# Substitutions in a minibinder against a bacterial response regulator

The target was a response regulator from Pseudomonadota, or possibly one domain of it. Its binding site combined an exposed, partly hydrophobic helix with neighboring loops and several charged side chains.

Target sequence: MLFGRKTPRLKRILVVEDEPLVAFDNEHLLGDAGYTVVATVDRVTDAVRVIETDGLDLVLSDVRLSGDGDGLDVARAAQARGVPLLFVTGTCPMDAAAISVGCLAKPYSPRDLLAAIEAVEAKVVGDRIRRRPPGLQLFD

Starting sequence of the 84-residue helical minibinder: GLRAELRRIGLSDEAIENVLFIVANISFRGFRRIFDFFMARYRAAMANRSESDDAARNREKFGRALPLFRAVYRYLRARDRRQR

Folding the sequences together gives this model.
């Protein structure tokens, strides 16, 4: 019973994740769901480059990343370009509400990831949120 | 078992738990699709002989990930055979 899928309004997604199995699982899942994963990157410098050079509708970012900095730096870059960012992490950062649309707690199921993105989509465009999966925290 | 192998590969405790969660919730057939997708990207990265920093970093990224994907593939294949 896999209903609720329709043409995404937030289509172009950046995945920022330094654990490769999680990153590829997300890329495959999102692609099958009709999203375009513009890139999958594992560090702040690459994420910022994509945010600054590509049209993105959403950033999915862990907090802990390879190299210098962390997902908070990614969130600040996304915010500067008006791109919503959802943290996908074991522990939501203290100041996430100031720089992101929310957090999705790890671990999450494929169904919960897709539902979280749909909830973010609804929030961003001002529609009613139909479903909030477990582990999703959205900020006002 | 798989946990010990993931630790030997160098995954953090957090990464291990994320991998084990994925493994617990996926069939071998489901994972094979992800594995084939990864392998296509891996082969493309290794075939790119450019000396640019981006190409070199890409080869390193996929090269380091390969043991992880192989370990999970072997584990799930063995699990699938036991459950037939």
């Amino acid at each position: 019973m896999l209903f609720g899928r329709k043409t995404p309004r937030l289509k172009r997604i950046l995945v920022v994740e330094d654990e490769p199995l999680v990153a590829f699982d997300n890329e495959h899942l999102l692609g099958d769901a009709g999203y375009t994963v513009v890139a999958t990157v594992d560090r702040v410098t690459d994420a910022v480059r994509v945010i600054e050079t590509d049209g993105l509708d959403l950033v999915l970012s862990d907090v802990r990343l390879s190299g210098d900095g962390d997902g908070l730096d990614v969130a600040r870059a996304a915010q500067a370009r008006g791109v919503p960012l959802l943290f996908v992490t074991g522990t939501c950062p203290m100041d996430a509400a100031a720089i992101s649309v929310g957090c999705l707690a790890k671990p999450y199921s494929p169904r919960d990831l897709l539902a979280a993105i749909e909830a973010v989509e609804a929030k961003v465009v001002g529609d009613r949120i139909r479903r909030r999966p477990p582990g999703l925290q959205l900020f006002d | 078992g798989l946990r010990a192998e993931l630790r030997r590969i160098g995954l953090s405790d957090e990464a291990i738990e994320n991998v084990l969660f994925i493994v617990a919730n996926i069939s071998f057939r489901g994972f094979r699709r992800i594995f084939d997708f990864f392998m296509a990207r891996y082969r493309a990265a290794m075939a790119n002989r450019s000396e640019s920093d981006d190409a070199a970093r890409n080869r390193e990224k996929f090269g380091r990930a390969l043991p992880l994907f192989r370990a999970v593939y072997r584990y799930l294949r063995a699990r699938d055979r036991r459950q037939r």

Target residues P20, L21, V22 and F24 formed the nonpolar center of the site. Around it lay the target's E27 and H28, a charged patch near R43, and a loop containing P107 and Y108. The binder faced this surface with helices 2, 3 and 4.

Each trial compared one binder substitution with the reference, meaning the best design up to that point. All structures and outcomes were computed predictions, not laboratory measurements.

## Trial 1: F21->N

Relative to the starting design, F21->N was predicted to strongly favor complex formation. In helix 2, the phenylalanine had rested against target P107 and Y108. Asparagine kept the P107 contact and formed a hydrogen bond to the Y108 backbone. Elsewhere, binder N25 gained contact with target P110, while binder L68 lost contact with target P20. An exposed loop backbone plausibly suited a small amide better than a large ring. This variant became the reference.

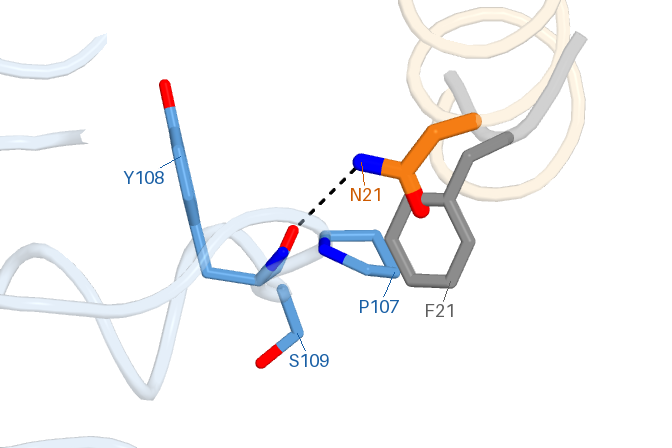
F21->N is shown with the old side chain in gray, the new one in orange, and target P107, Y108 and S109 in blue. Throughout, dashed lines are the polar contacts of just the one model drawn; some don't hold up in repeat predictions, and the text doesn't count them.

## Trial 2: R33->Y

The complex bearing R33->Y was predicted to be much looser than the reference complex. Arginine, in helix 3, had lain against target H28 and formed a salt bridge with target D32. Tyrosine retained only the H28 contact. The lost bridge need not have been the cause, since a bulky, rigid ring may itself have fitted poorly here. Arginine was retained.

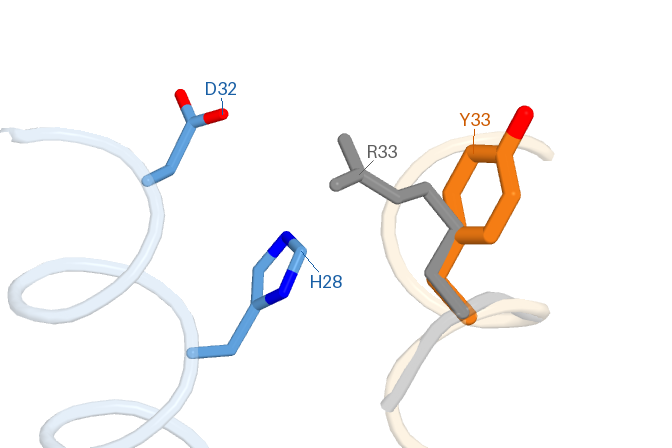
R33->Y is shown beside target H28 and D32.

## Trial 3: V72->K

The substitution modeled here was V72->K, and it appeared to impair binding severely. The helix 4 valine had only grazed target L21, and with lysine the binder could not be placed reliably. A long, charged side chain was probably costly beside this nonpolar surface. The reference was unchanged.

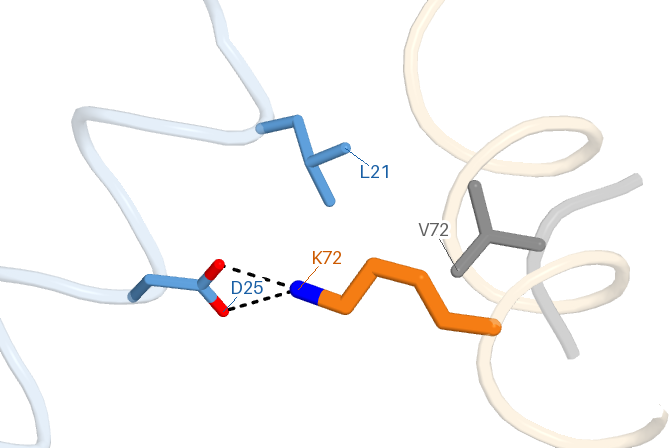
V72->K is shown near target L21 and D25.

## Trial 4: R57->H

R57->H was predicted to leave the binder holding the target more tightly. Arginine, in helix 4, had paired with target D46 but also sat near the positively charged target R43 and R49. Histidine instead packed against target D42 and R43 and made a hydrogen bond to D42. New salt bridges also joined binder D53 to target R43, and binder D54 to target R43 and R49. A shorter, largely neutral side chain may have relieved repulsion and let this part of the helix settle. The substitution was carried forward.

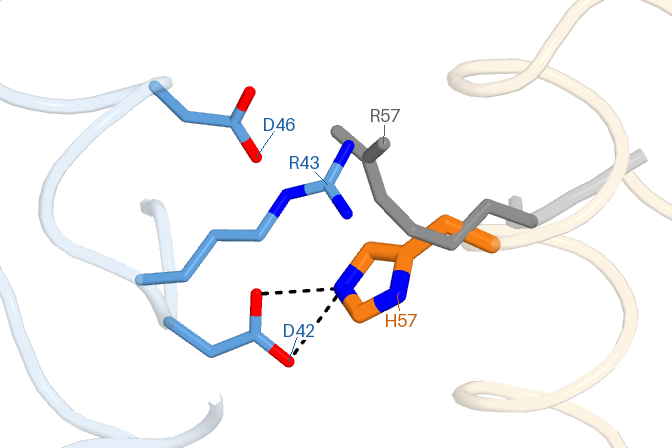
R57->H is shown with target D42, R43 and D46.

## Trial 5: H57->Y

Relative to the new reference, H57->Y seemed in the model to strongly disfavor complex formation. Histidine had fitted against target D42 and R43, whereas the tyrosine variant had no dependable binding arrangement. Its larger ring may have been unable to reproduce the hydrogen bond to D42 in the available space. Histidine stayed.

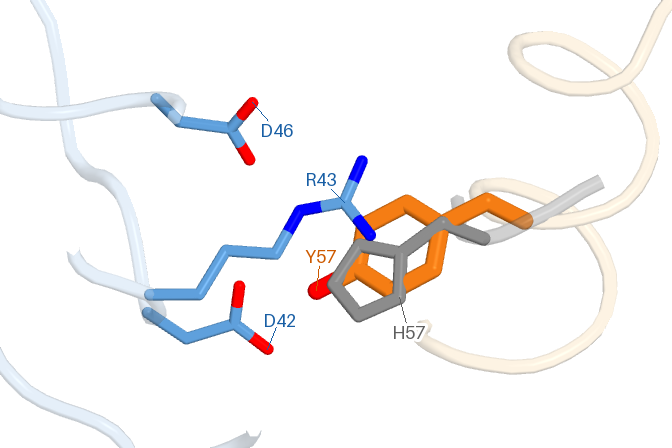
H57->Y is laid onto the earlier design's pose beside target D42, R43 and D46.

## Trial 6: R33->S

The complex bearing R33->S was predicted to be about as tight as the reference complex. Serine gave up the salt bridge with target D32 and only brushed target H28. Both arginine contacts therefore looked dispensable, which pointed to bulk or shape as the earlier problem with tyrosine. Serine was not adopted.

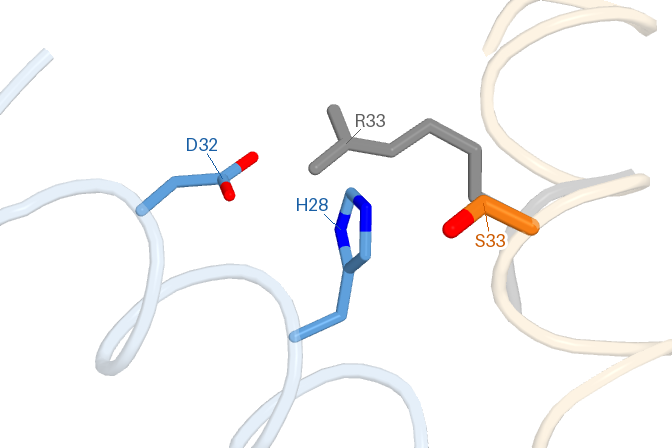
R33->S is shown beside target H28 and D32.

## Trial 7: D54->A

When D54->A was modeled, it appeared to leave binding unaffected. The helix 4 aspartate had bridged to target R43 and R49 while lying near the like-charged target D46. Alanine made only marginal contact with R43, and binder E14 no longer sat close to target D62. Lost attraction and relieved repulsion may have roughly canceled. Aspartate was retained.

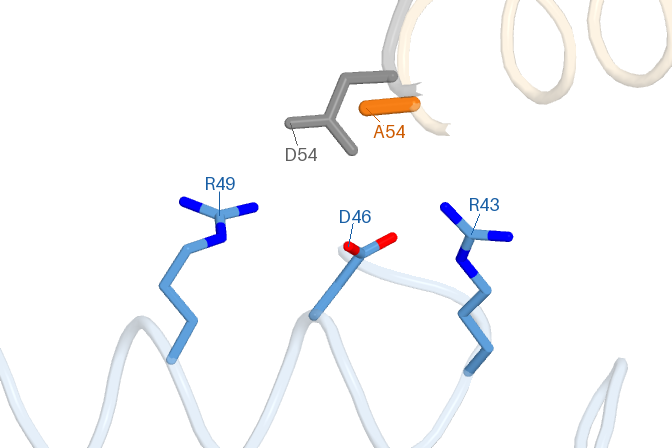
D54->A is shown with target R43, D46 and R49.

## Trial 8: I9->L

I9->L was predicted to leave the binder holding the target just as tightly. Neither side chain made persistent contact with the target from this helix 1 position, and exchanging hydrophobic isomers presumably disturbed the fold little. The reference stood.

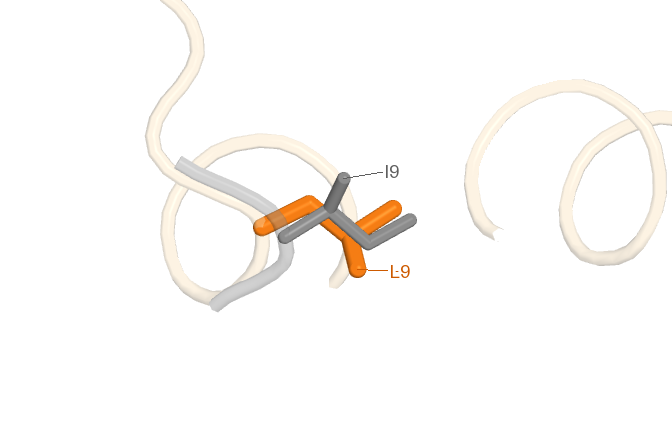
I9->L is shown with no target residue close enough to be drawn.

## Trial 9: Y75->H

Relative to the reference, Y75->H seemed to leave predicted complex formation unaffected. This helix 4 position had no stable contact with the target before or after, so the smaller ring apparently had little to gain or lose. Tyrosine stayed.

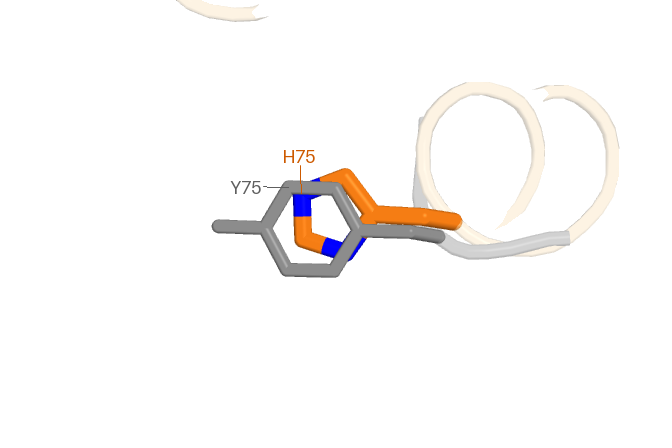
Y75->H is shown without target residues, none being near enough to draw.

## Trial 10: R41->Q

The complex bearing R41->Q was predicted to be looser than the reference complex. From helix 3, arginine had lain against target F24 and formed a salt bridge with target E27. The shorter, neutral glutamine lost the bridge and scarcely reached F24. Reduced packing, loss of positive charge, or both could have accounted for the decline. The substitution was dropped.

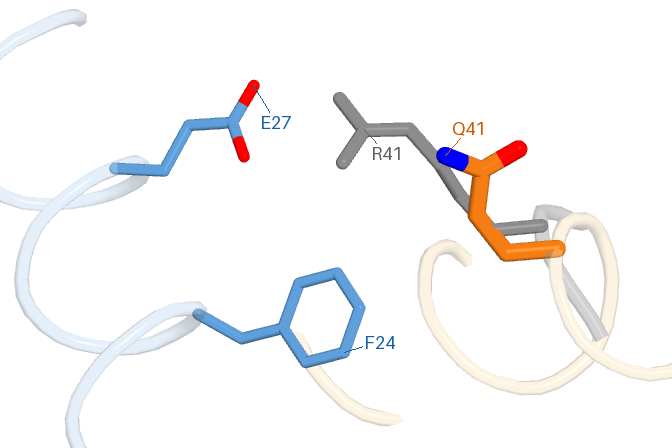
R41->Q is shown beside target F24 and E27.

## Trial 11: A15->F

The substitution modeled here was A15->F, and it appeared to impair binding greatly. Alanine, in helix 2, had just reached target E19, and the phenylalanine variant gave no trustworthy placement. Light contact does not guarantee spare room, and the ring may have crowded the target around E19. Alanine was retained.

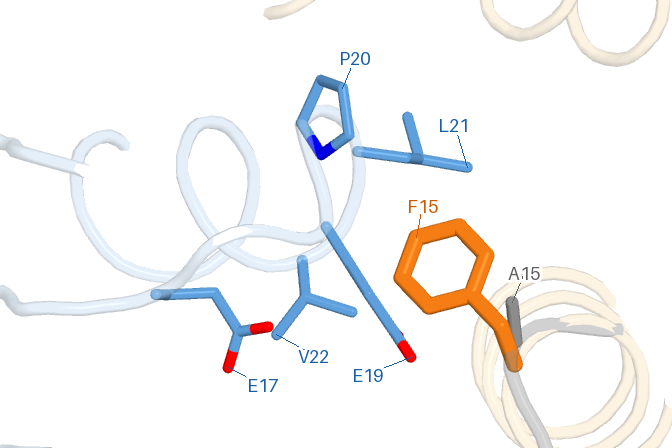
A15->F is laid onto the earlier design's pose near target E17, E19, P20, L21 and V22.

## Trial 12: V19->L

V19->L was predicted to leave the binder holding the target far less tightly. The helix 2 valine had packed against target L21, but with leucine the binding arrangement became uncertain. Both residues are hydrophobic, so the extra length or different branching was the likely difficulty. Valine stayed.

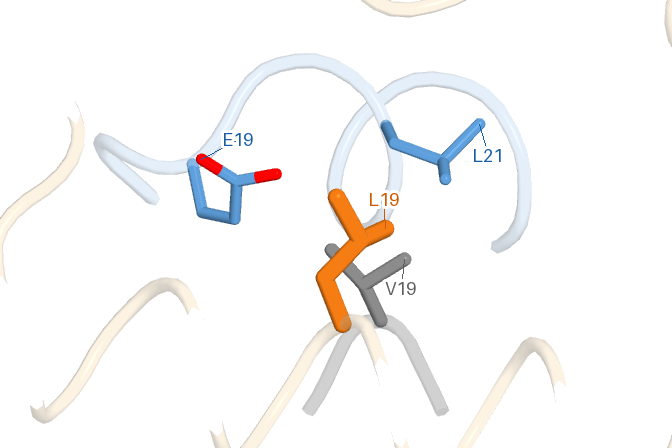
V19->L is shown with target E19 and L21.

## Trial 13: N21->F

Relative to the reference, the reversion N21->F was predicted to strongly disfavor complex formation. Phenylalanine spread across target P107, Y108 and S109, but the hydrogen bond to the Y108 backbone disappeared, as did the contact between binder N25 and target P110. In agreement with the first trial, a specific polar fit seemed more valuable here than broader packing. Asparagine was retained.

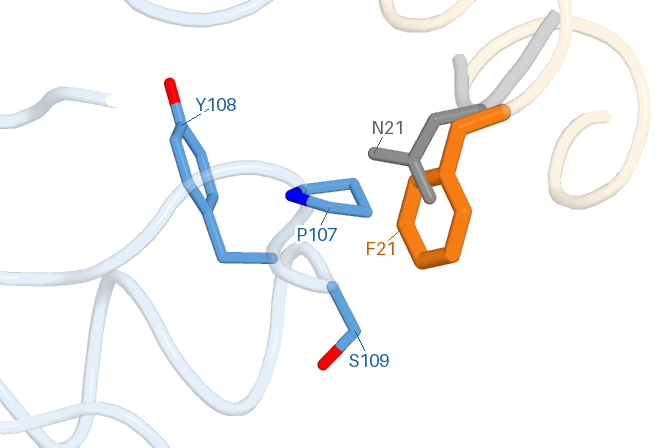
N21->F is shown beside target P107, Y108 and S109.

## Trial 14: A15->S

The complex bearing A15->S was predicted to be about as tight as the reference complex. Serine turned alanine's slight contact with target E19 into a hydrogen bond, which may merely have replaced bonds to water. Taken with the phenylalanine result, this suggested that small size mattered most at this position. The reference was unchanged.

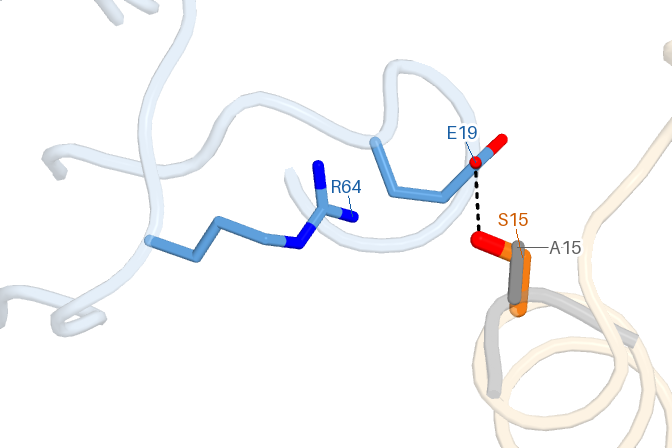
A15->S is shown near target E19 and R64.

## Trial 15: F62->Y

When F62->Y was modeled, it appeared to leave binding unaffected. Either ring packed against target F24 from helix 4, and the added hydroxyl found no new partner on the target. The shared aromatic surface probably did the work. Phenylalanine stayed.

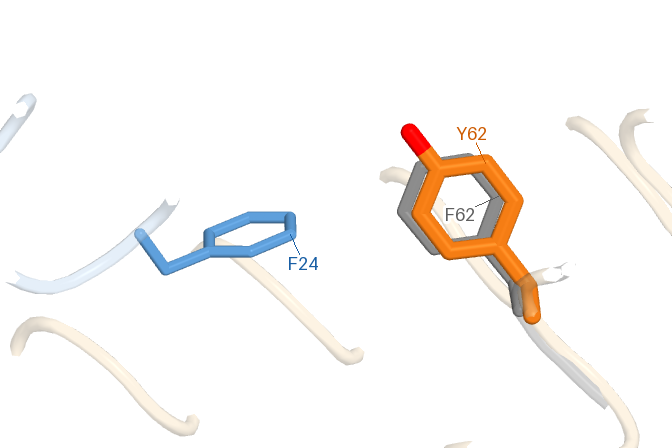
F62->Y is shown beside target F24.

## Trial 16: L68->V

L68->V was predicted to leave the binder holding the target about as tightly. Leucine, in helix 4, had skimmed target L21, and valine lightly touched both L21 and target E19. Binder N18 and K61 gained contacts with target K106 and P20, respectively, while binder V19 lost its packing against target L21. These shifts may have offset one another. Leucine was retained.

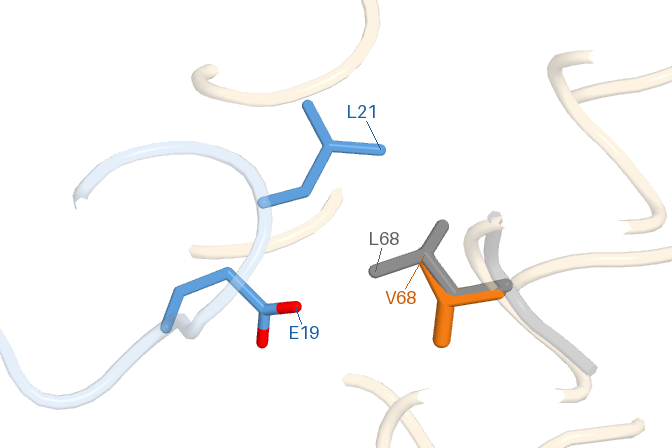
L68->V is shown with target E19 and L21.

## Trial 17: F37->D

Relative to the reference, F37->D was predicted to favor complex formation. The helix 3 phenylalanine had rested on target F24. Aspartate preserved that contact and added both packing and a hydrogen bond with target H28, while binder R33 lost its own contact with H28. A carboxylate is a good partner for histidine, and this pairing may have outweighed repulsion from the nearby target E27. The substitution was carried forward.

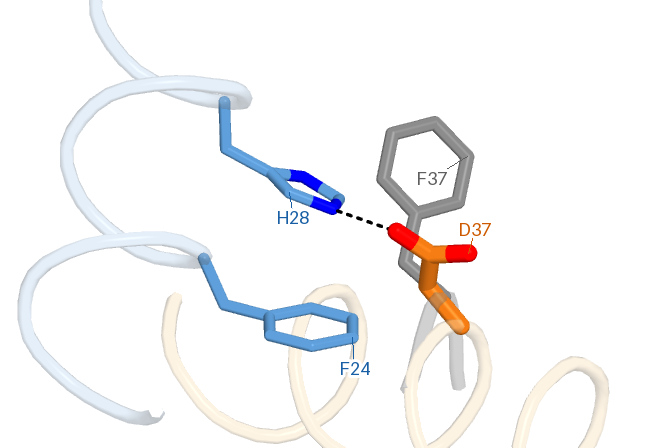
F37->D is shown beside target F24 and H28.

## Trial 18: R41->K

The complex bearing R41->K was predicted to be about as tight as that of the new reference. Lysine still packed against target F24 but made no salt bridge with target E27, so the bridge itself looked unnecessary. Unlike glutamine, both lysine and arginine offered a long side chain and a positive charge, either of which may have mattered. Arginine stayed.

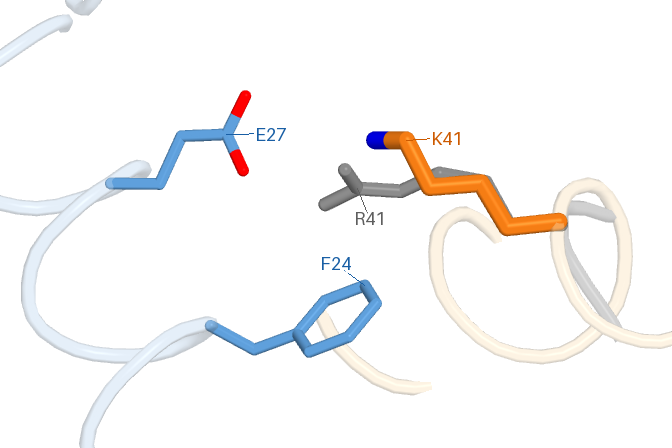
R41->K is shown with target F24 and E27.

## Trial 19: R33->K

The substitution modeled here was R33->K, and it appeared to leave binding unaffected. Lysine lost arginine's salt bridge with target D32 and made only glancing contact with target H28. As with serine, the bridge seemed to contribute little, perhaps because water competed for both charges. Lysine was not adopted.

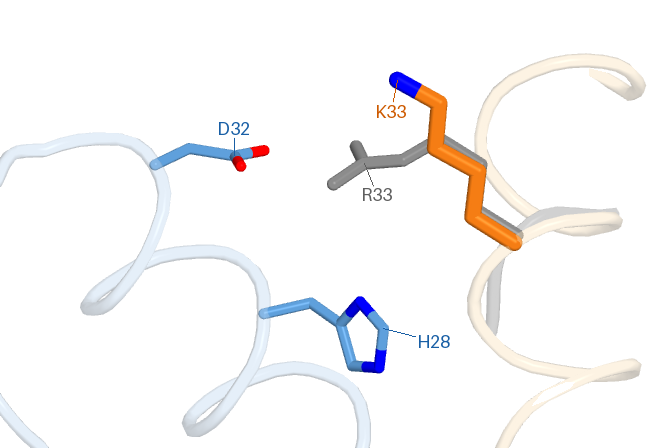
R33->K is shown beside target H28 and D32.

## The resulting design and the target's preferences

The best design carried F21->N/R57->H/F37->D. It was predicted to bind far better than the starting design, and its interface was modeled with confidence.

Final sequence: GLRAELRRIGLSDEAIENVLNIVANISFRGFRRIFDDFMARYRAAMANRSESDDAAHNREKFGRALPLFRAVYRYLRARDRRQR

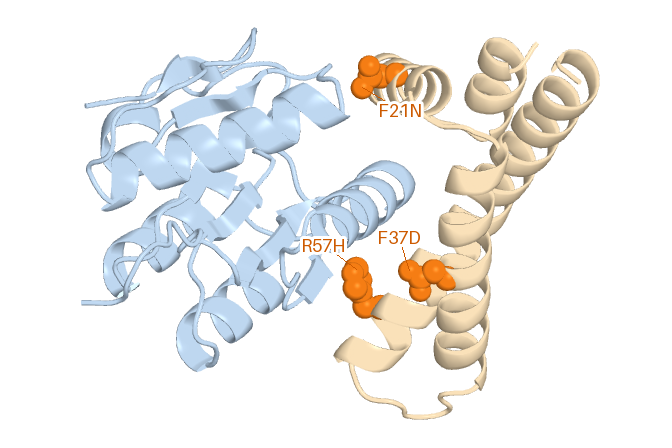
The whole final complex is shown with the target in pale blue, the binder in pale orange, and the side chains changed by F21->N/R57->H/F37->D as orange spheres.

The predictions favored a closely fitted hydrophobic center. Binder V19, I22, F31 and V72 gathered around target L21, while binder I34, F38 and F62 covered target F24. Binder A65 met target P20, and binder F69 spanned all three of these target residues. Among the central positions that were varied, 19 and 72 favored valine, and 62 accepted phenylalanine or tyrosine. The roles of the others rested on modeled contacts alone.

Around that center, the predictions favored compact polar side chains: binder N21 for the backbone of target Y108, binder D37 for target H28, and binder H57 for target D42 and R43. Binder position 41 did best with a long, positive side chain reaching target F24, and position 15 with a small one. Individual salt bridges from binder positions 33, 41 and 54 could be given up at little predicted cost.

The changes to avoid, according to the predictions, were phenylalanine at binder positions 15 and 21, tyrosine at 33 and 57, glutamine at 41, and added length or charge beside target L21, as with leucine at binder position 19 or lysine at 72.